# Minibinder design against an Asp23/Gls24 family protein

The binder covered a surface of strands, loops and the edge of a helix, where exposed hydrophobic side chains lay among polar groups and arginines. That surface belonged to an Asp23/Gls24 family envelope stress response protein from Micrococcales, possibly a single domain of it. All structures and binding effects described here were computed, and none was measured.

Target sequence: MAEGLAPAATRGRTVIDDRVYERTARAATLGASGVVEHRGAGALVGRSLPRVEVRRSDDHVRVRLEVALVWPTPLDAATASVRDAVAGTLARVTGSTVDAVDVTVTHLEPQDRRHR

Starting binder, 63 residues: MSELEEKIMEILEEAMDAAEQLFKMYLSGSVNLTAKSLRKLLDEVWDDVEELVMEEIEEDEAQ

Modelled complex:
Amino acid sequence: MAEGLAPAATRGRTVIDDRVYERTARAATLGASGVVEHRGAGALVGRSLPRVEVRRSDDHVRVRLEVALVWPTPLDAATASVRDAVAGTLARVTGSTVDAVDVTVTHLEPQDRRHR
Amino acid sequence: MSELEEKIMEILEEAMDAAEQLFKMYLSGSVNLTAKSLRKLLDEVWDDVEELVMEEIEEDEAQ
């Protein structure tokens, strides 16, 4: 009579948690060349970078990123790489349609010269 | 040219490259940059230049 395909517990609850979207986007951002973590004044202020905001509607996703980049590096290429990596990784991991990935550079940091 | 001079010139060259890239990104519109955010990022670069140069000078004096 009933054709059960999956248990109710697997229907888009714990598998696609909001934290998965943010964690995936942050990891993809940090994996891009030229991106660094940056902690603003005080560890608890909202200035830690990368900063990730994900908005979902049905299976559509929009992402806003604030990033810190090193210099010297090809800055324009780095931001394009972040955009592409986040969009691609989110689509693969979550199955979502990624409508936009907006990348803003909010901090520049000099490359560590002690290892040159 | 001395070793200190070479290090300082490298810092300046890298900073000018960063500034040039920021201006090009602003003019092309390829990154969300406003005049205000462009100024902030340029200010960060120049502050870093001063710090990096002084570190080289202090290290040179310690030798």

The binder met the target with two helices and their connecting loop. Each mutant was built on the current lead, initially the starting design, and compared with it. Substitutions always refer to the binder.

## 1. K7E/E14L

In helix 1, K7 only grazed target R113, while E14 formed a salt bridge with it and lay against target W71 and P72. Introduced into the binder, the pair severely compromised predicted affinity and was dropped.

E7 formed salt bridges with target R113 and R116, but L14 touched only P72. The new charge pairs apparently could not replace what E14 provided, although neither substitution was tested alone.

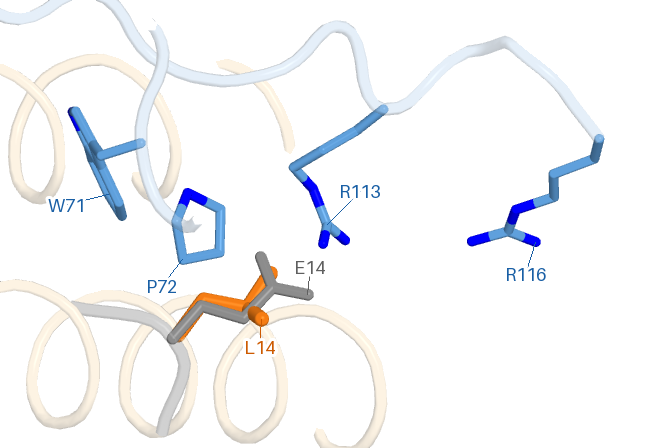
E14L near target W71, P72, R113 and R116, with the old side chain gray, the new one orange and target residues blue. Dashes in these pictures mark polar contacts in a single prediction; the description keeps to bonds found in a majority of the models.

## 2. E44Q/D47E

In helix 2, E44 rested against target H107 and hydrogen-bonded to it and to the L108 backbone. D47 made no lasting contact. Summary for E44Q/D47E: a predicted setback, not kept.

Q44 preserved the glutamate's contacts, and E47 stayed off the target. Elsewhere, binder E10 lost its salt bridge to target R113, and binder K40 its hydrogen bond to the target T106 backbone. The local contacts did not explain the decline.

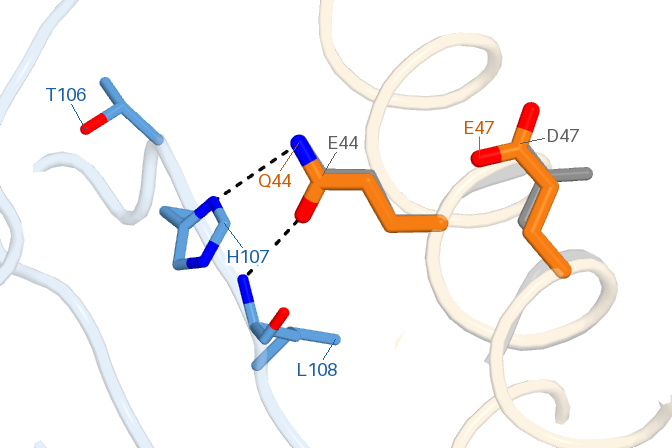
E44Q and D47E with target T106, H107 and L108.

## 3. K40D/D48T

Along helix 2, K40 hydrogen-bonded to the target T106 backbone, and D48 lay against target W71 and P110. Against the current lead, this mutant was predicted to bind far more weakly and was discarded.

T48 kept both neighbors, but D40 no longer engaged the target. Binder L52 left W71, while binder N32 gained a backbone hydrogen bond with target V103. Aspartate is short and cannot donate to a backbone carbonyl as lysine can, a plausible cost, though D48T may have contributed.

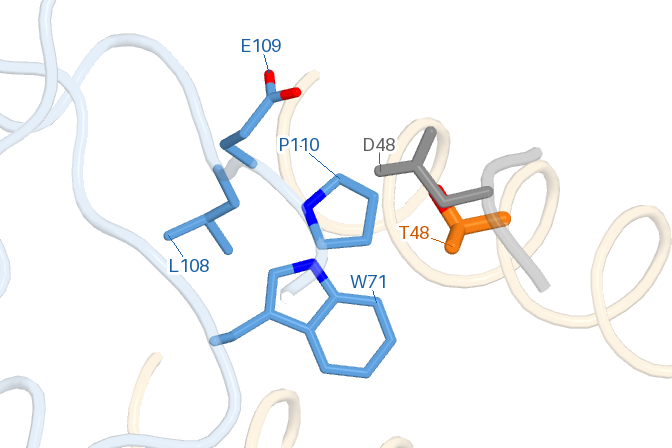
D48T with target W71, L108, E109 and P110.

## 4. D48S

Serine replaced the helix 2 aspartate beside target W71 and P110. With D48S in the binder, predicted affinity was roughly conserved, and the lead was unchanged.

S48 touched the same residues, although binder L52 slipped off W71. The negative charge at position 48 therefore seemed dispensable.

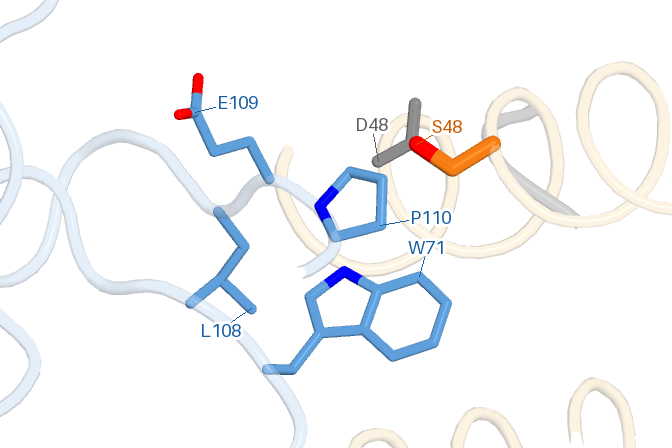
D48S with target W71, L108, E109 and P110.

## 5. K7Y/A18Q

In helix 1, K7 lay at the fringe of target R113, and A18 sat against target W71. Summary for K7Y/A18Q: a neutral change in the prediction, not adopted.

Y7 leaned on R113, and Q18 reached target W71, P72 and L75 while hydrogen-bonding to the T73 backbone. However, binder E10 lost its salt bridge, and binder E14 and L52 left W71 as D48 and V49 made new contacts with it. Gains and losses may have canceled.

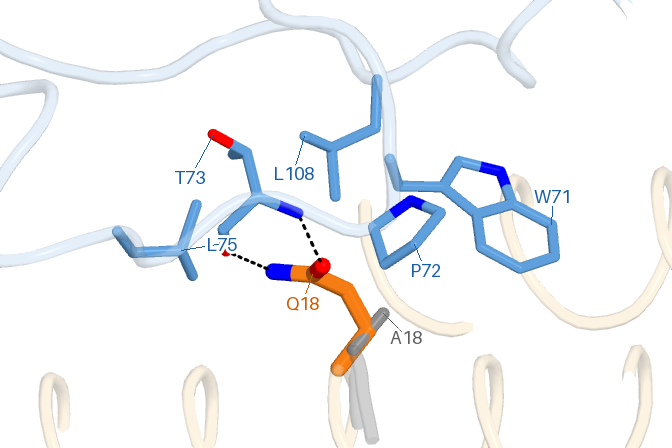
A18Q with target W71, P72, T73, L75 and L108.

## 6. E14Y/D48T

Both original residues touched target W71, with E14 also contacting P72 and R113, and D48 contacting P110. Compared with the current lead, the mutant was expected to bind much more weakly and was rejected.

No reliable bound arrangement emerged, so new contacts could not be assigned. Losing the E14 salt bridge was a possible cause, but this pair could not separate the substitutions.

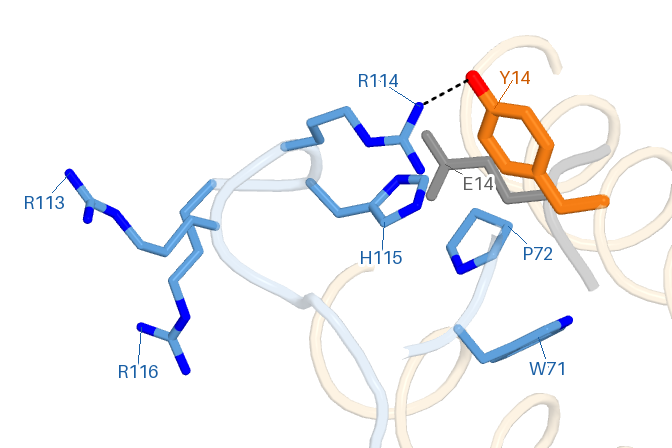
E14Y with target W71, P72, R113, R114, H115 and R116.

## 7. E14Y

Tyrosine alone replaced the glutamate that spanned target W71, P72 and R113. Introduced by itself, E14Y sharply compromised predicted affinity and was not retained.

The binder again could not be placed with certainty, so E14Y did not need D48T to do this damage. A bulky, neutral ring probably suited the site poorly, where glutamate offered both a slim stem and a charge complementary to arginine.

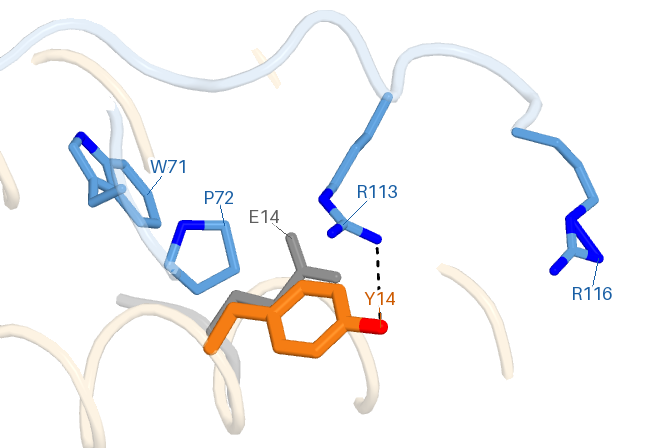
E14Y with target W71, P72, R113 and R116.

## 8. L41M

L41 in helix 2 nestled against the target stretch V105, T106, H107 and L108. Summary for L41M: a setback in computed binding, so leucine stayed.

M41 missed L108, which binder V45 now touched, and binder E44 lost its hydrogen bond to the L108 backbone and its close fit against H107. Unbranched, flexible methionine likely filled the site less well and disturbed its neighbor.

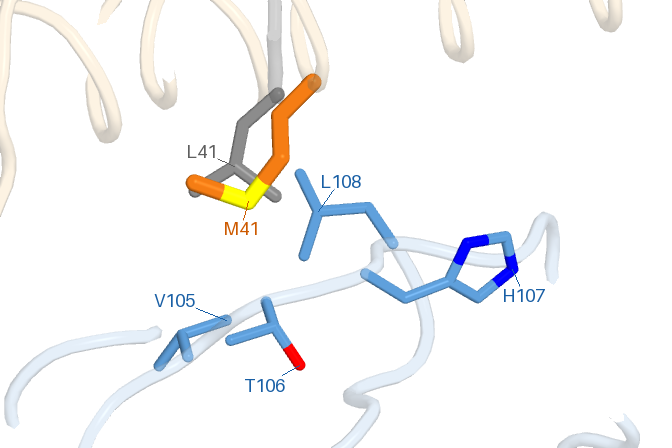
L41M with target V105, T106, H107 and L108.

## 9. E14R/V31I

E14 paired with target R113 beside W71 and P72, while V31 in the binder's loop touched target T79. Set against the current lead, this mutant was predicted to bind far more weakly and was abandoned.

I31 still touched T79, but R14 retained only P72, and binder E10 also lost its bridge to R113. Repulsion between arginines was a likely contributor, with the share of V31I unresolved.

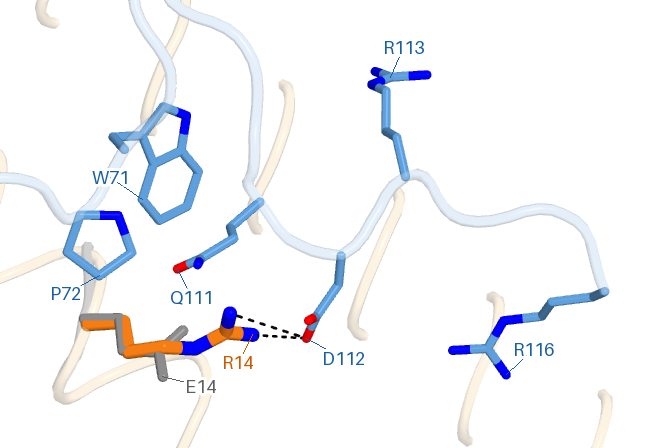
E14R with target W71, P72, Q111, D112, R113 and R116.

## 10. V49M

V49 in helix 2 only brushed target W71. Introducing V49M left predicted affinity essentially conserved, and the lead stood.

M49 made similarly faint contact, suggesting that this position was too peripheral for extra length to help.

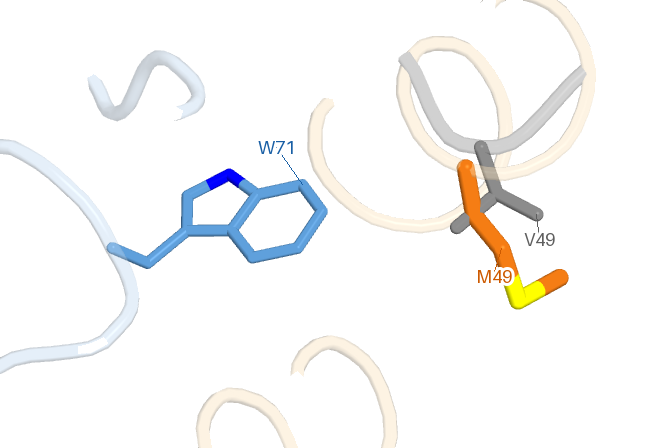
V49M beside target W71.

## 11. Q21A

Q21 in helix 1 hydrogen-bonded to the backbone of target T73 and L75 and lay against P74 and L75. Summary for Q21A: a predicted setback, not carried forward.

A21 kept only a nonpolar contact with L75. Binder D48 gained a hydrogen bond to target W71, but this apparently did not replace an amide that could satisfy exposed backbone groups.

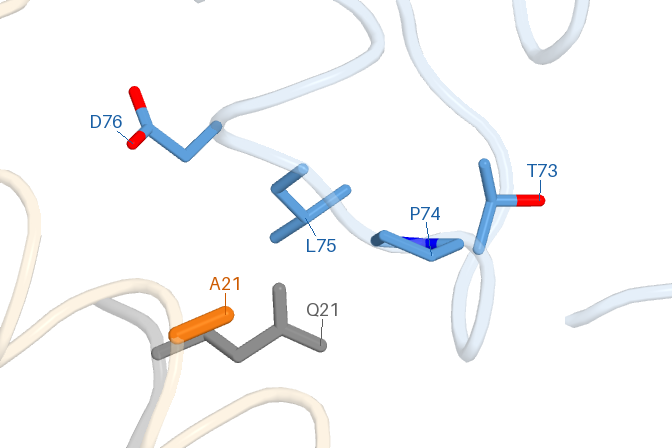
Q21A with target T73, P74, L75 and D76.

## 12. L41F

Phenylalanine replaced the helix 2 leucine that covered target V105 through L108. Relative to the current lead, L41F was expected to bind far more weakly and was set aside.

The modeled complex was too uncertain to interpret. Together with L41M, the result suggested a site needing leucine's particular shape, with the rigid ring perhaps too large.

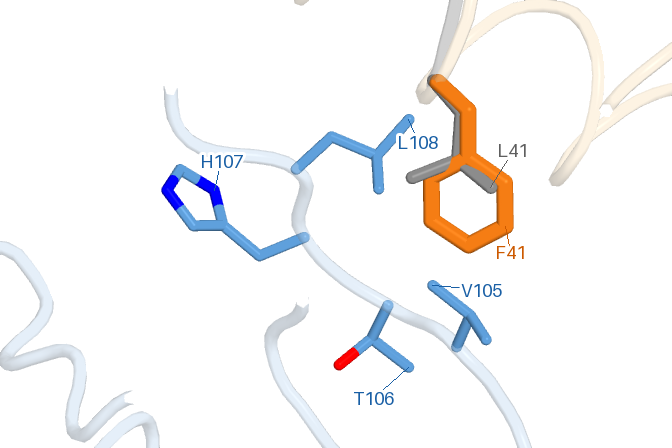
L41F laid onto the earlier design's pose, with target V105, T106, H107 and L108.

## 13. V31I

Isoleucine alone replaced the loop valine that touched target T79. Introduced into the binder, V31I compromised predicted affinity and was dropped.

I31 kept T79 and also reached target V105, so the contacts offered no obvious explanation. Extra bulk may have hindered the loop's seating. The decline was smaller than for E14R/V31I, implicating E14R in that mutant.

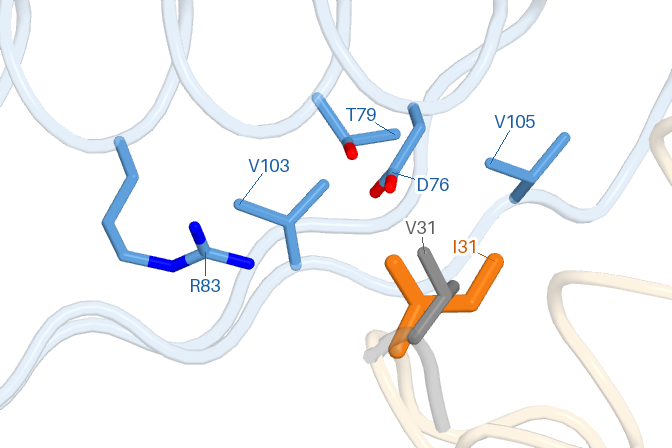
V31I with target D76, T79, R83, V103 and V105.

## 14. L27K/D48S

L27 in helix 1 had no persistent target contact, and D48 in helix 2 adjoined target W71 and P110. Summary for L27K/D48S: a predicted improvement, and the mutant became the current lead.

K27 also stayed clear of the target, S48 touched only P110, and binder L52 left W71, so these contacts did not explain the gain. Since D48S alone had been neutral, L27K or the combination was probably responsible. Lysine may have better suited a solvent-facing position on this acidic binder.

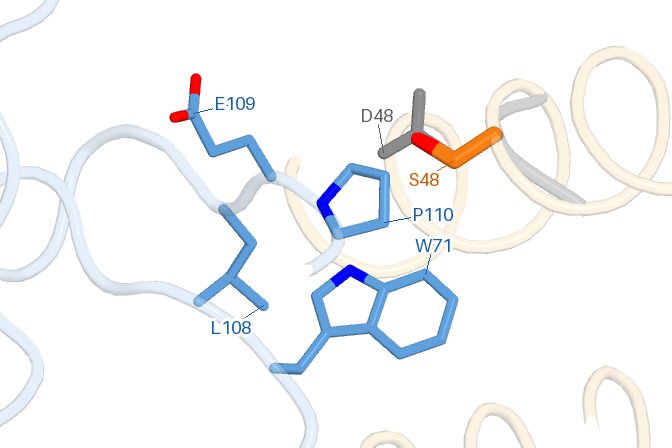
D48S with target W71, L108, E109 and P110.

## 15. E14N/E44D

In the current lead, E14 touched target W71 and P72 and formed salt bridges with R113 and R116. E44 engaged target H107 and the L108 backbone. Versus that lead, the mutant was predicted to bind more weakly and was not kept.

N14 retained W71 and P72 but lost the salt bridges. D44 kept the hydrogen bonds, while leaning on L108 instead of H107. Binder E10 also lost a bridge to target R116, and binder S30 a backbone hydrogen bond to target R83. The missing charge at position 14 fit earlier results, though E44D could have shared the cost.

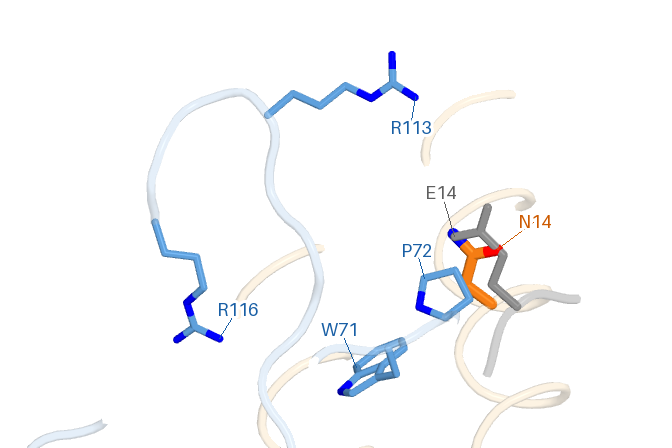
E14N with target W71, P72, R113 and R116.

## 16. V31A

Alanine replaced the loop valine lying against target T79. Introduced into the binder, V31A improved predicted affinity and was adopted.

A31 touched target V105 instead, and binder N32 now rested against target T104 and hydrogen-bonded to it, although the S30 backbone bond to target R83 disappeared. A smaller side chain probably let the loop settle against the strand, consistent with the decline for larger isoleucine.

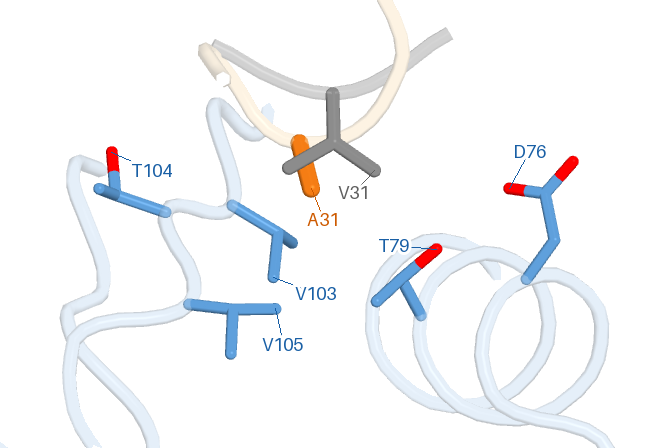
V31A with target D76, T79, V103, T104 and V105.

## The resulting design

The best design overall carried L27K/V31A/D48S. Its interface was modeled with confidence, and it was predicted to bind far better than the starting design.

Final sequence: MSELEEKIMEILEEAMDAAEQLFKMYKSGSANLTAKSLRKLLDEVWDSVEELVMEEIEEDEAQ

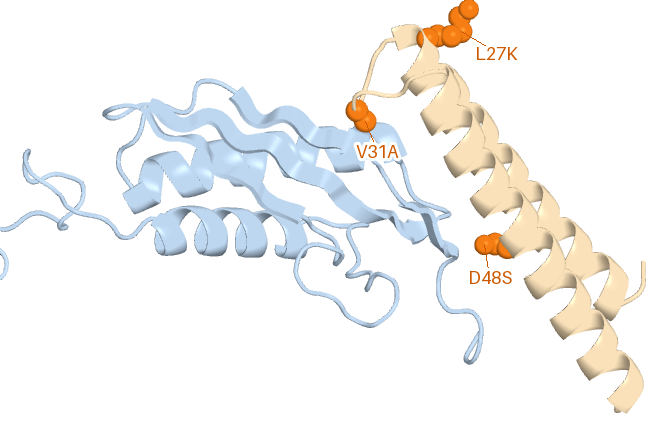
The whole final complex, with the target pale blue, the binder pale orange and side chains that differ from the start as orange spheres.

## What the target wants from a binder

The predictions favored glutamate at binder position 14, lying against target W71 and P72 and pairing with R113 and R116, with E10 adding a nearby salt bridge. Every mutant that replaced E14 fared worse, although only tyrosine was tested alone. They also favored leucine at 41 against target V105 through L108, and glutamine at 21 for the T73 and L75 backbone.

Binder K40 and E44 supplied hydrogen bonds along target T106 through L108 and appeared worth preserving, though they were changed only in pairs. Binder I11, A15, A18, L22, M25, V45 and L52 completed the nonpolar face, mainly around target W71 and L75 and the stem of R113.

In the loop, the predictions favored a small residue at 31, with N32 reaching target T104. Position 49 tolerated methionine, and position 48 tolerated serine, which helped when paired with lysine at 27. The changes to avoid were removing the charge at 14, swapping leucine 41 for methionine or phenylalanine, trimming Q21 to alanine and adding bulk at 31.